# Fitting a nanobody to a DUF4286 family protein

A tyrosine, with its broad aromatic face and hydroxyl tip, stood on a helix at the binding site of the target, a DUF4286 family protein from Chloroflexota. Beside the helix ran a short loop and a strand bearing arginines.

Target sequence: MAVFYGVMVEVDPKEETAWNEWHTRQHIPKVLALPGFVRATKYRLDTANGDWRQYLTTYELVSREALDAYLQGEAVTRLRADHYHHFGHCTRQSRMILTPTVVVDKPIG

Starting nanobody sequence: EVQLVESGGGVVQPGGSLRLSCVASRIDISLREMAWYRQTPGNQRDWLATIDSSNTKIYADSVKGRFTVSRDNAKNTVYLQMNSLRPEDTALYYCRDLSTTYWGQGTLVTVSS

Structure prediction before any mutation:
């Protein structure tokens, strides 16, 4: 099964529109251009508590080895610095690695 | 609640050096991504450097090669070593736990002849 790299971002509502435009149109494409990345999905957390808006971006990678190469390489450093530079003052971040273990489908009838 | 206390600011000549300290309480910095920012009047805070829990260090281009971030986990303290200081480095300097929205009072650095 593929592995997923998740990045949770909380953003000040005053900067939310600008952050989303930059993040979606510039940042995510730079990440996806790297080896081993397949797709990104960004979710808004509609039920989260707190004043700041929360978004989860999941990146699908072809393998755990590809993810480890990204996390140990120079590209992750440049991409994080880019985010800190443009929006670090109005965001906070956390990160996770997700491995699907099982898919359970709704039984048919 | 997290508390971060910055210190070590002062007046220094161009080309000089200072070491800033950030003492943390109510968090364990060994598990955190910690950063330094600075602010001049009328401007937003500018990111300078980050150190993560794996001791990976990242710098803004404006300070790369001149500033070094480090930490002492036993003292729960983050440091910013500032070398080759310039007048444009004059600012109020803050440390921050990147997983929070907390901002302390900062420590003032003045670089003037």
């Amino acid at each position: 099964m593929a592995v997923f790299y998740g990045v949770m971002v909380e953003v000040d509502p005053k900067e939310e529109t600008a952050w989303n435009e930059w993040h979606t149109r510039q940042h995510i494409p730079k990440v996806l251009a790297l080896p081993g990345f397949v797709r990104a999905t960004k979710y808004r957390l509609d039920t989260a508590n707190g004043d700041w808006r929360q978004y989860l971006t999941t990146y699908e990678l072809v393998s755990r080895e590809a993810l480890d190469a990204y996390l140990q390489g120079e590209a992750v450093t440049r991409l994080r610095a880019d985010h800190y530079h443009h929006f670090g003052h109005c965001t906070r971040q956390s990160r996770m690695i997700l491995t699907p273990t099982v898919v359970v489908d709704k039984p048919i009838g | 609640e997290v508390q971060l206390v910055e210190s070590g600011g002062g007046v220094v000549q161009p080309g000089g050096s200072l070491r800033l300290s950030c003492v943390a309480s109510r968090i364990d910095i060994s598990l955190r991504e910690m950063a330094w920012y600075r602010q001049t009047p009328g401007n937003q805070r500018d990111w300078l450097a980050t150190i993560d829990s794996s001791n990976t260090k990242i710098y803004a281009d404006s300070v790369k090669g001149r500033f070094t971030v480090s930490r002492d986990n036993a003292k729960n303290t983050v440091y910013l070593q500032m070398n080759s200081l310039r007048p444009e480095d004059t600012a109020l300097y803050y440390c921050r736990d990147l997983s929070t929205t907390y901002w302390g009072q900062g420590t003032l650095v003045t670089v003037s002849s």

All structures and outcomes here came from computation, not measurement. Numbering runs sequentially along each chain rather than following an antibody scheme. Substituted residues always belong to the binder, and the residues they touch to the target.

## Round 1: Positions 50 and 99

Threonine 50 to phenylalanine was paired with serine 99 to glycine. Thr50, in CDR2, had rested on Tyr84, and the backbone of Ser99, in CDR3, had hydrogen-bonded to Arg92. By the model's reckoning, this variant bound more weakly than the starting design. No reliable pose emerged, and neither substitution could be singled out.

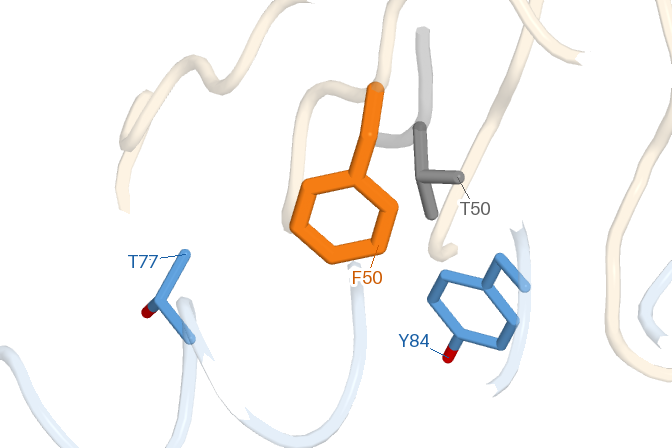
Threonine 50 to phenylalanine near Thr77 and Tyr84, with the old side chain gray, the new one orange and target residues blue. Throughout, dashed lines are the polar contacts of just the one model drawn; the description keeps to bonds found in a majority of the models.

## Round 2: Position 100

Threonine 100 to proline altered a CDR3 residue that grazed Arg92. The predicted verdict was reduced binding. The complex could not be placed with confidence, perhaps because proline restricted the loop's backbone.

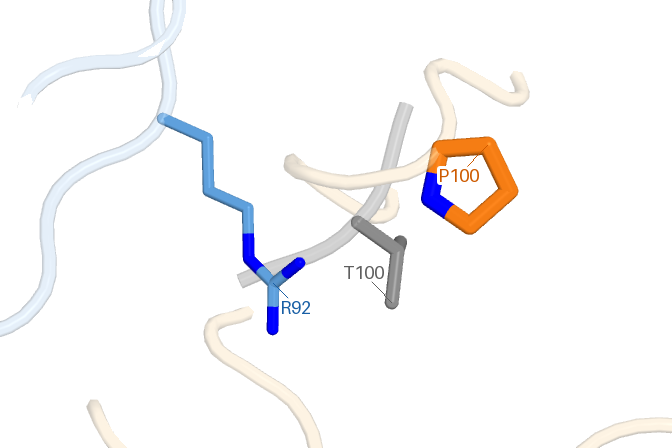
Threonine 100 to proline, beside the target's Arg92.

## Round 3: Position 98

Leucine 98 to glutamine replaced a hydrophobic CDR3 side chain lying against Tyr84. In simulations, the variant bound far more favorably, and it became the best design so far. Gln98 only brushed Tyr84, Arg92 and Gln93, which hardly explained the gain, though an amide may have suited these polar surroundings.

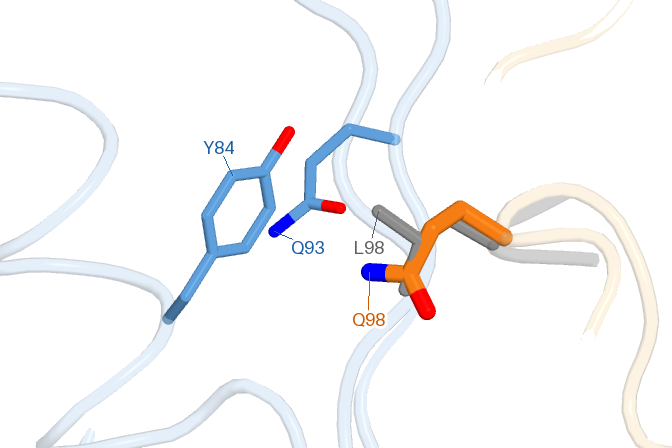
Leucine 98 to glutamine, with the target's Tyr84 and Gln93.

## Round 4: Position 56

Threonine 56 to tyrosine enlarged a CDR2 residue that just reached Thr77. This was likely a setback, and it was dropped. The ring did pack against Thr77, so the added contact left the loss unexplained.

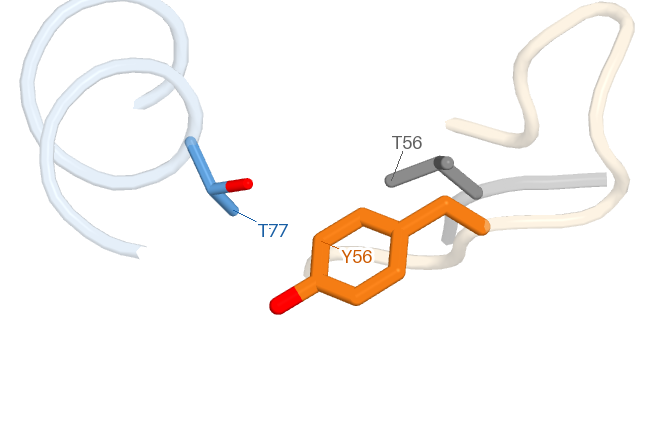
Threonine 56 to tyrosine, beside the target's Thr77.

## Round 5: Position 101

Threonine 101 to serine removed a methyl group from a CDR3 residue resting on the target's Trp52 and Arg92. The swap left a stronger predicted binder, now the best design so far. Ser101 stayed against Trp52 and hydrogen-bonded to Arg92, while the binder's Gln98 gained a hydrogen bond to Gln93. The smaller side chain may have let the loop settle against the strand.

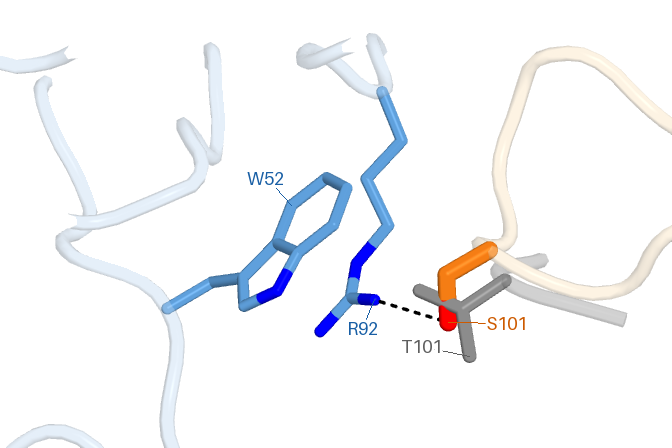
Threonine 101 to serine, with the target's Trp52 and Arg92.

## Round 6: Positions 33 and 96

Glutamate 33 to glutamine came with arginine 96 to lysine. Glu33, in CDR1, had a hydrogen bond to Tyr84 and a salt bridge with Arg95; Arg96, in CDR3, hydrogen-bonded to the backbone of Gly88 and Thr91. Modelling suggested much poorer binding, and the pair was discarded. No dependable pose was found. Losing either the negative charge or arginine's forked hydrogen-bonding tip could have been responsible.

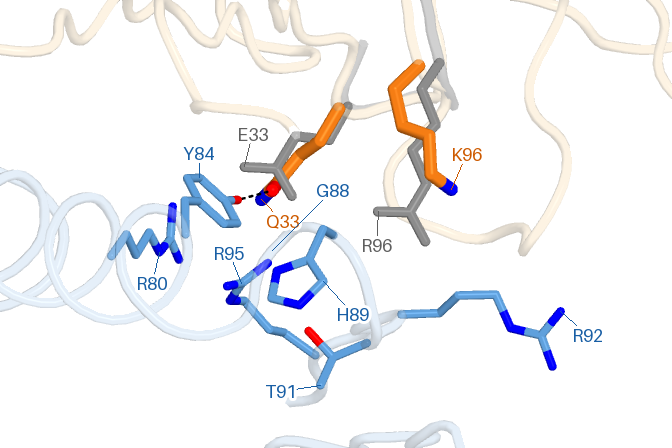
Glutamate 33 to glutamine and arginine 96 to lysine, with target residues including Tyr84, Gly88, Thr91 and Arg95.

## Round 7: Position 50

Threonine 50 to phenylalanine was tried alone, at the contact with Tyr84. The model rated it far weaker than the best design so far. Phe50 touched Thr77, Ala81 and Tyr84, and the binder's Glu33 gained a salt bridge with Arg80. Despite these additions, the bulky ring probably disturbed the fit against the helix.

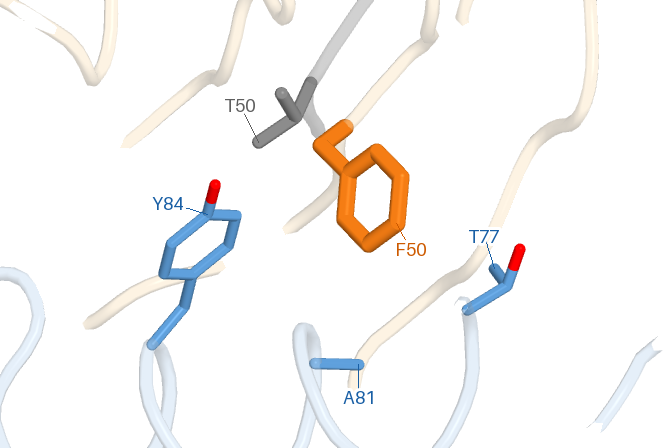
Threonine 50 to phenylalanine, with the target's Thr77, Ala81 and Tyr84.

## Round 8: Positions 56 and 98

Threonine 56 to serine accompanied glutamine 98 to leucine. Thr56 had grazed Thr77, while Gln98 by now packed on Tyr84 and hydrogen-bonded to Gln93 and the Gly88 backbone. The computed verdict was sharply reduced binding, and neither was kept. The pose was uncertain, although leucine's side chain could not have supplied those hydrogen bonds.

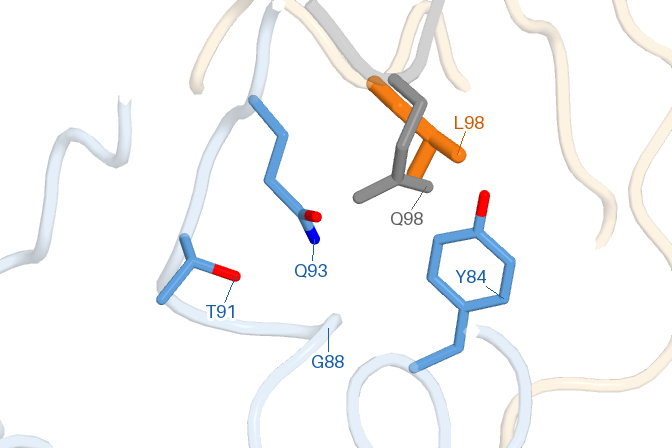
Glutamine 98 to leucine, with the target's Tyr84, Gly88, Thr91 and Gln93.

## Round 9: Position 56

Threonine 56 to serine, alone, trimmed the residue next to Thr77. The simulated complex was less favorable, so threonine stayed. Ser56 made no lasting contact. With larger and smaller replacements both losing, threonine's compact, branched shape may have fitted best.

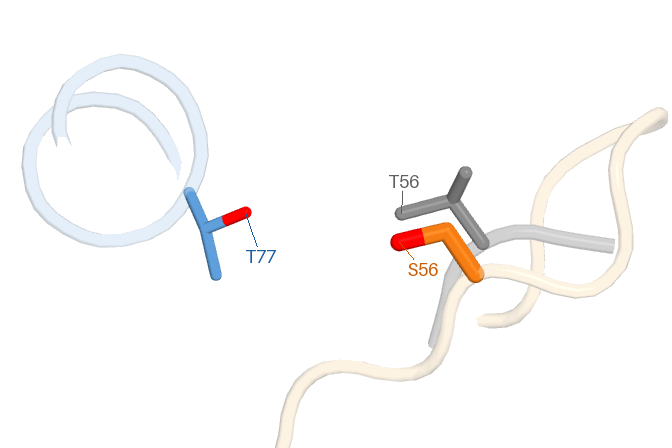
Threonine 56 to serine, beside the target's Thr77.

## Round 10: Position 50

Threonine 50 to lysine put a long, charged side chain at the Tyr84 contact. This was likely a major setback, and it was rejected. No trustworthy pose resulted. Like phenylalanine, lysine may have been too large, and nearby target arginines could have repelled it.

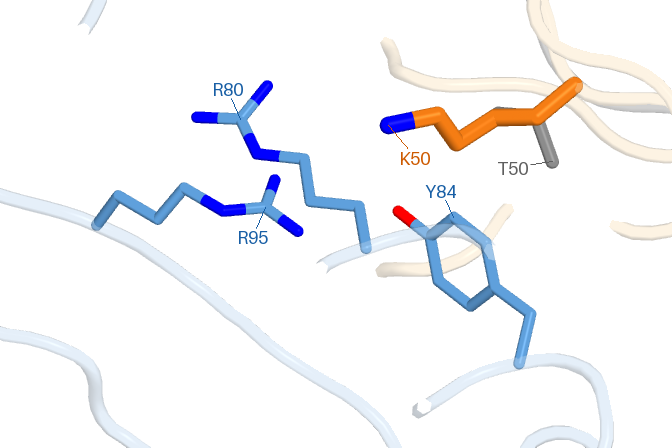
Threonine 50 to lysine, laid onto the earlier design's pose, with the target's Arg80, Tyr84 and Arg95.

## Round 11: Position 98

Glutamine 98 to leucine, alone, replaced the amide that bonded to Gly88 and Gln93. The swap left a much weaker predicted binder, so glutamine stayed. Leu98 still lay on Tyr84 and made a backbone-to-backbone hydrogen bond with Gln93, but the side-chain bonds were gone. In agreement with round 3, hydrophobic packing alone seemed insufficient here.

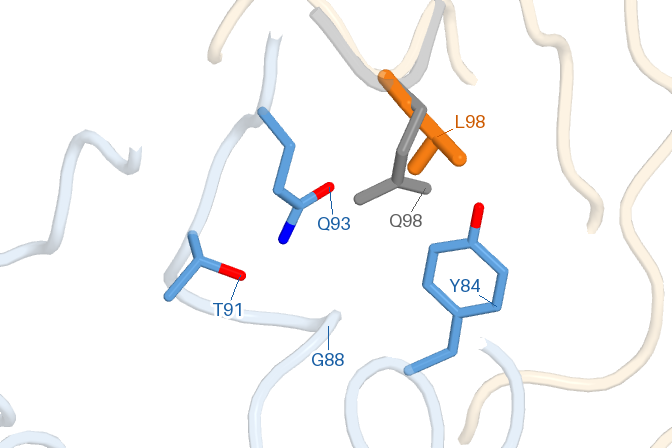
Glutamine 98 to leucine, with the target's Tyr84, Gly88, Thr91 and Gln93.

## Round 12: Positions 58 and 96

Isoleucine 58 to aspartate joined arginine 96 to serine. Ile58, in CDR2, had covered Thr77, Arg80 and Ala81, and Arg96 had held the Gly88 and Thr91 backbone. The calculation suggested far poorer binding, and both were dropped. No convincing pose remained; lost hydrophobic cover or lost reach could each have contributed.

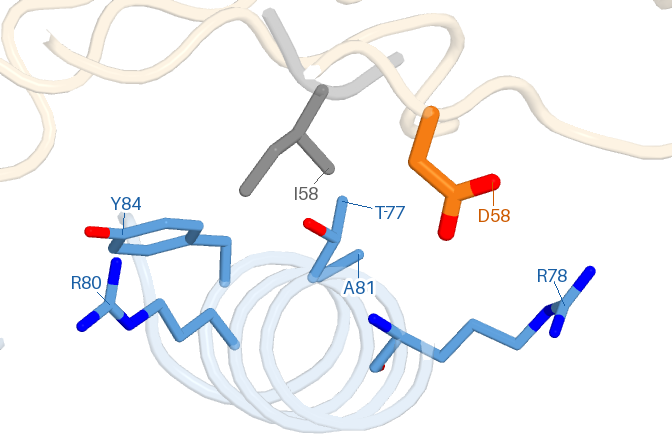
Isoleucine 58 to aspartate, with target residues including Thr77, Arg80 and Ala81.

## Round 13: Position 99

Serine 99 to valine changed a residue now only skimming Arg92 and Gln93. The model judged it a much weaker binder than the best design so far. Val99 grazed Arg92, but the binder's Gln98 lost its Tyr84 packing and its hydrogen bond to Gln93. Valine's branching may have distorted the loop and displaced this neighbor.

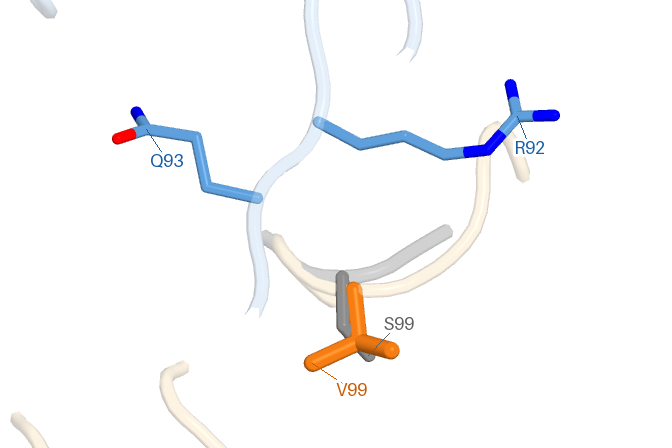
Serine 99 to valine, with the target's Arg92 and Gln93.

## Round 14: Position 96

Arginine 96 to tyrosine replaced the hydrogen-bond donor to the Gly88 and Thr91 backbone. The predicted verdict was reduced binding, and arginine stayed. Tyr96 merely brushed Gly88, His89 and Thr91. The binder's Tyr37 and Gln98 found new bonds to the target's backbone, but packing on Gly88 and His89 loosened and Gln98 lost its bond to Gln93. A rigid ring apparently could not replace arginine's flexible reach.

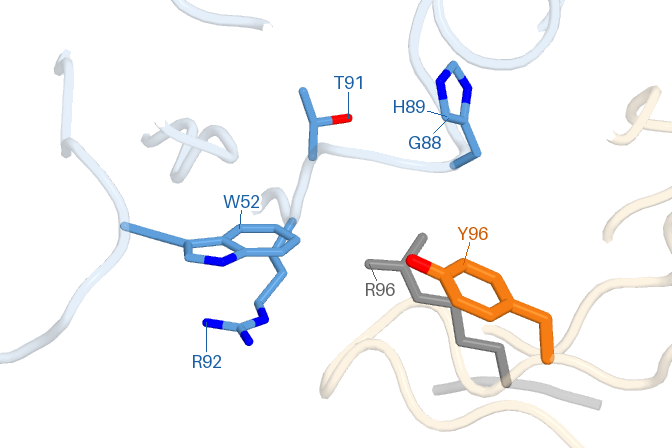
Arginine 96 to tyrosine, with target residues including Gly88, His89 and Thr91.

## Round 15: Position 33

Glutamate 33 to phenylalanine removed the carboxylate linking Tyr84 and Arg95. In simulations, binding was far less favorable, and the variant was set aside. Phe33 leaned on Arg80 and Arg95, evidently a poor exchange for the salt bridge and hydrogen bond.

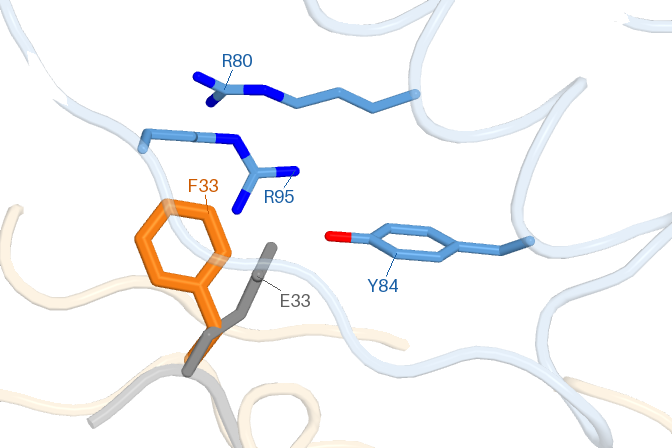
Glutamate 33 to phenylalanine, with the target's Arg80, Tyr84 and Arg95.

## Round 16: Position 55

Asparagine 55 to glycine altered a CDR2 residue with no regular target contact. This was likely a wash, and it was not carried forward. Gly55 also stayed clear of the target, which probably explained the indifference.

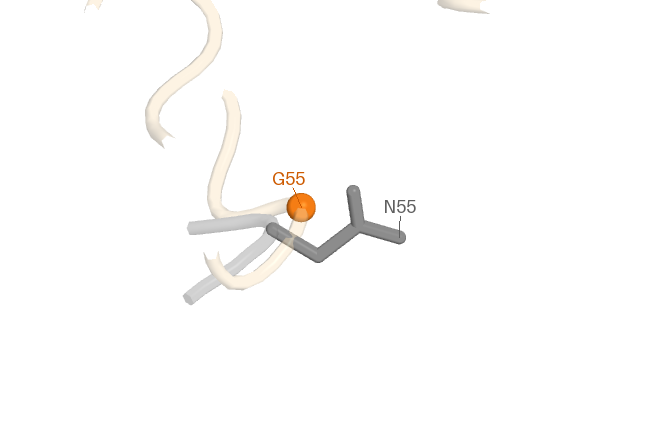
Asparagine 55 to glycine, with no target residue close enough to draw.

## Round 17: Positions 33 and 99

Glutamate 33 to aspartate came with serine 99 to aspartate. Glu33 had bonded to Tyr84 and Arg95, while Ser99 lightly touched Arg92 and Gln93. The swaps left a far weaker predicted binder and were discarded. Both aspartates preserved those contacts, but the binder's Gln98 lost its hydrogen bond to Gln93. That loss may have mattered, though it could not be assigned to either substitution.

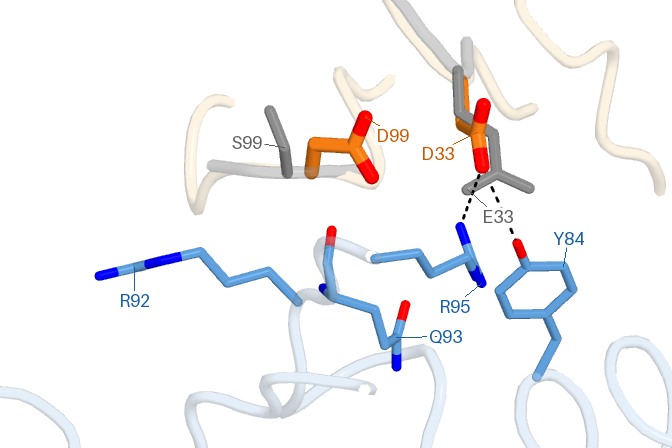
Glutamate 33 and serine 99 to aspartate, with the target's Tyr84, Arg92, Gln93 and Arg95.

## Round 18: Positions 99 and 100

Serine 99 to glycine accompanied threonine 100 to serine. Both old residues had grazed Arg92, and Ser99 also Gln93. Modelling suggested better binding, making this the best design so far. Their own contacts stayed light. In the binder, Glu33 gained packing on Tyr84 and Gln98 bonded to the Thr91 backbone, although Ser101 lost its contacts and Arg96 approached the like-charged Arg92. Together, the smaller residues may have let CDR3 seat better.

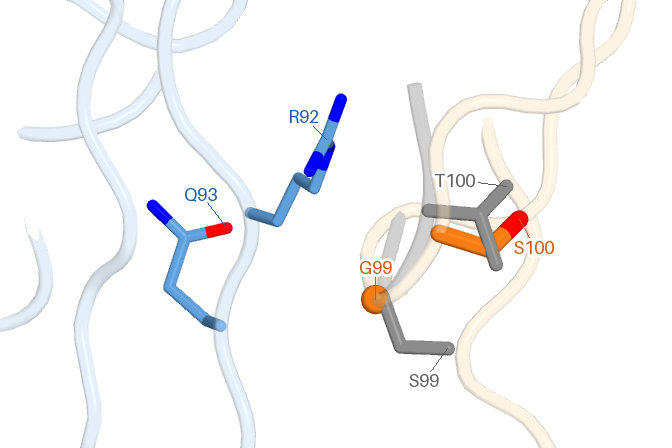
Serine 99 to glycine and threonine 100 to serine, with the target's Arg92 and Gln93.

## Round 19: Position 96

Arginine 96 to asparagine shortened the residue that bonded to the Gly88 and Thr91 backbone near Arg92. By the model's reckoning, binding was much weaker, so arginine stayed. Asn96 made no stable contact and the pose shifted, with the binder's Tyr37 leaving Gly88 and Gln44 losing its hydrogen bond to His89. Arginine's anchoring seemed to outweigh any repulsion from Arg92.

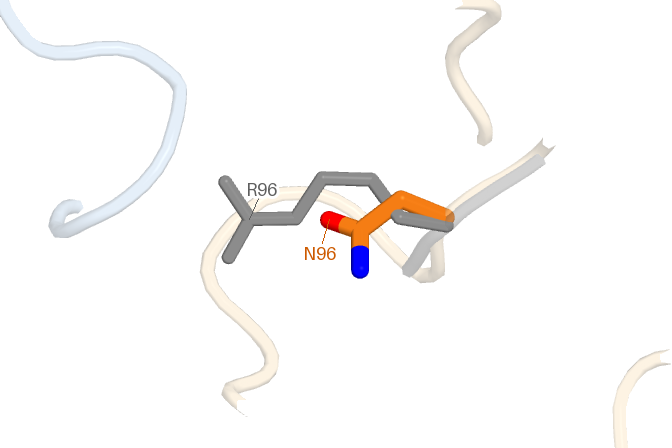
Arginine 96 to asparagine, with the old binder laid onto the new pose and no target residue close enough to draw.

## What the predictions favored

The best design overall came from round 18, carrying Gln98, Gly99, Ser100 and Ser101. Its interface was confidently modelled and its predicted binding far exceeded the starting design's.

Final sequence: EVQLVESGGGVVQPGGSLRLSCVASRIDISLREMAWYRQTPGNQRDWLATIDSSNTKIYADSVKGRFTVSRDNAKNTVYLQMNSLRPEDTALYYCRDQGSSYWGQGTLVTVSS

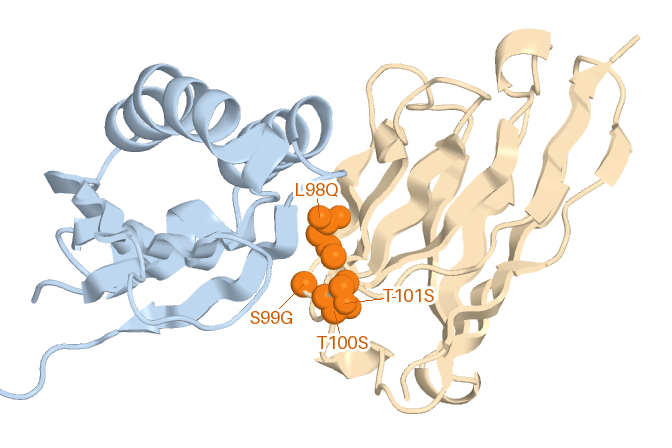
The final complex, with the target pale blue, the binder pale orange and side chains that differ from the start as orange spheres.

The predictions favored surrounding the target's Tyr84 with an acidic Glu33 that also paired with Arg95, a compact Thr50, and a polar Gln98 that bonded to Gly88, Thr91 and Gln93. Position 96 needed arginine's long reach to the target's backbone. Small residues suited positions 99 to 101, and threonine suited 56.

The binder's Tyr37 and Gln44 held the Gly88–His89 loop, while Trp47, Asp52 and Ile58 met the helix, though none was tested alone. The predictions argued against bulk at 50, an aromatic replacement at 33 or 96, leucine at 98, and backbone-restricting residues at 99 or 100.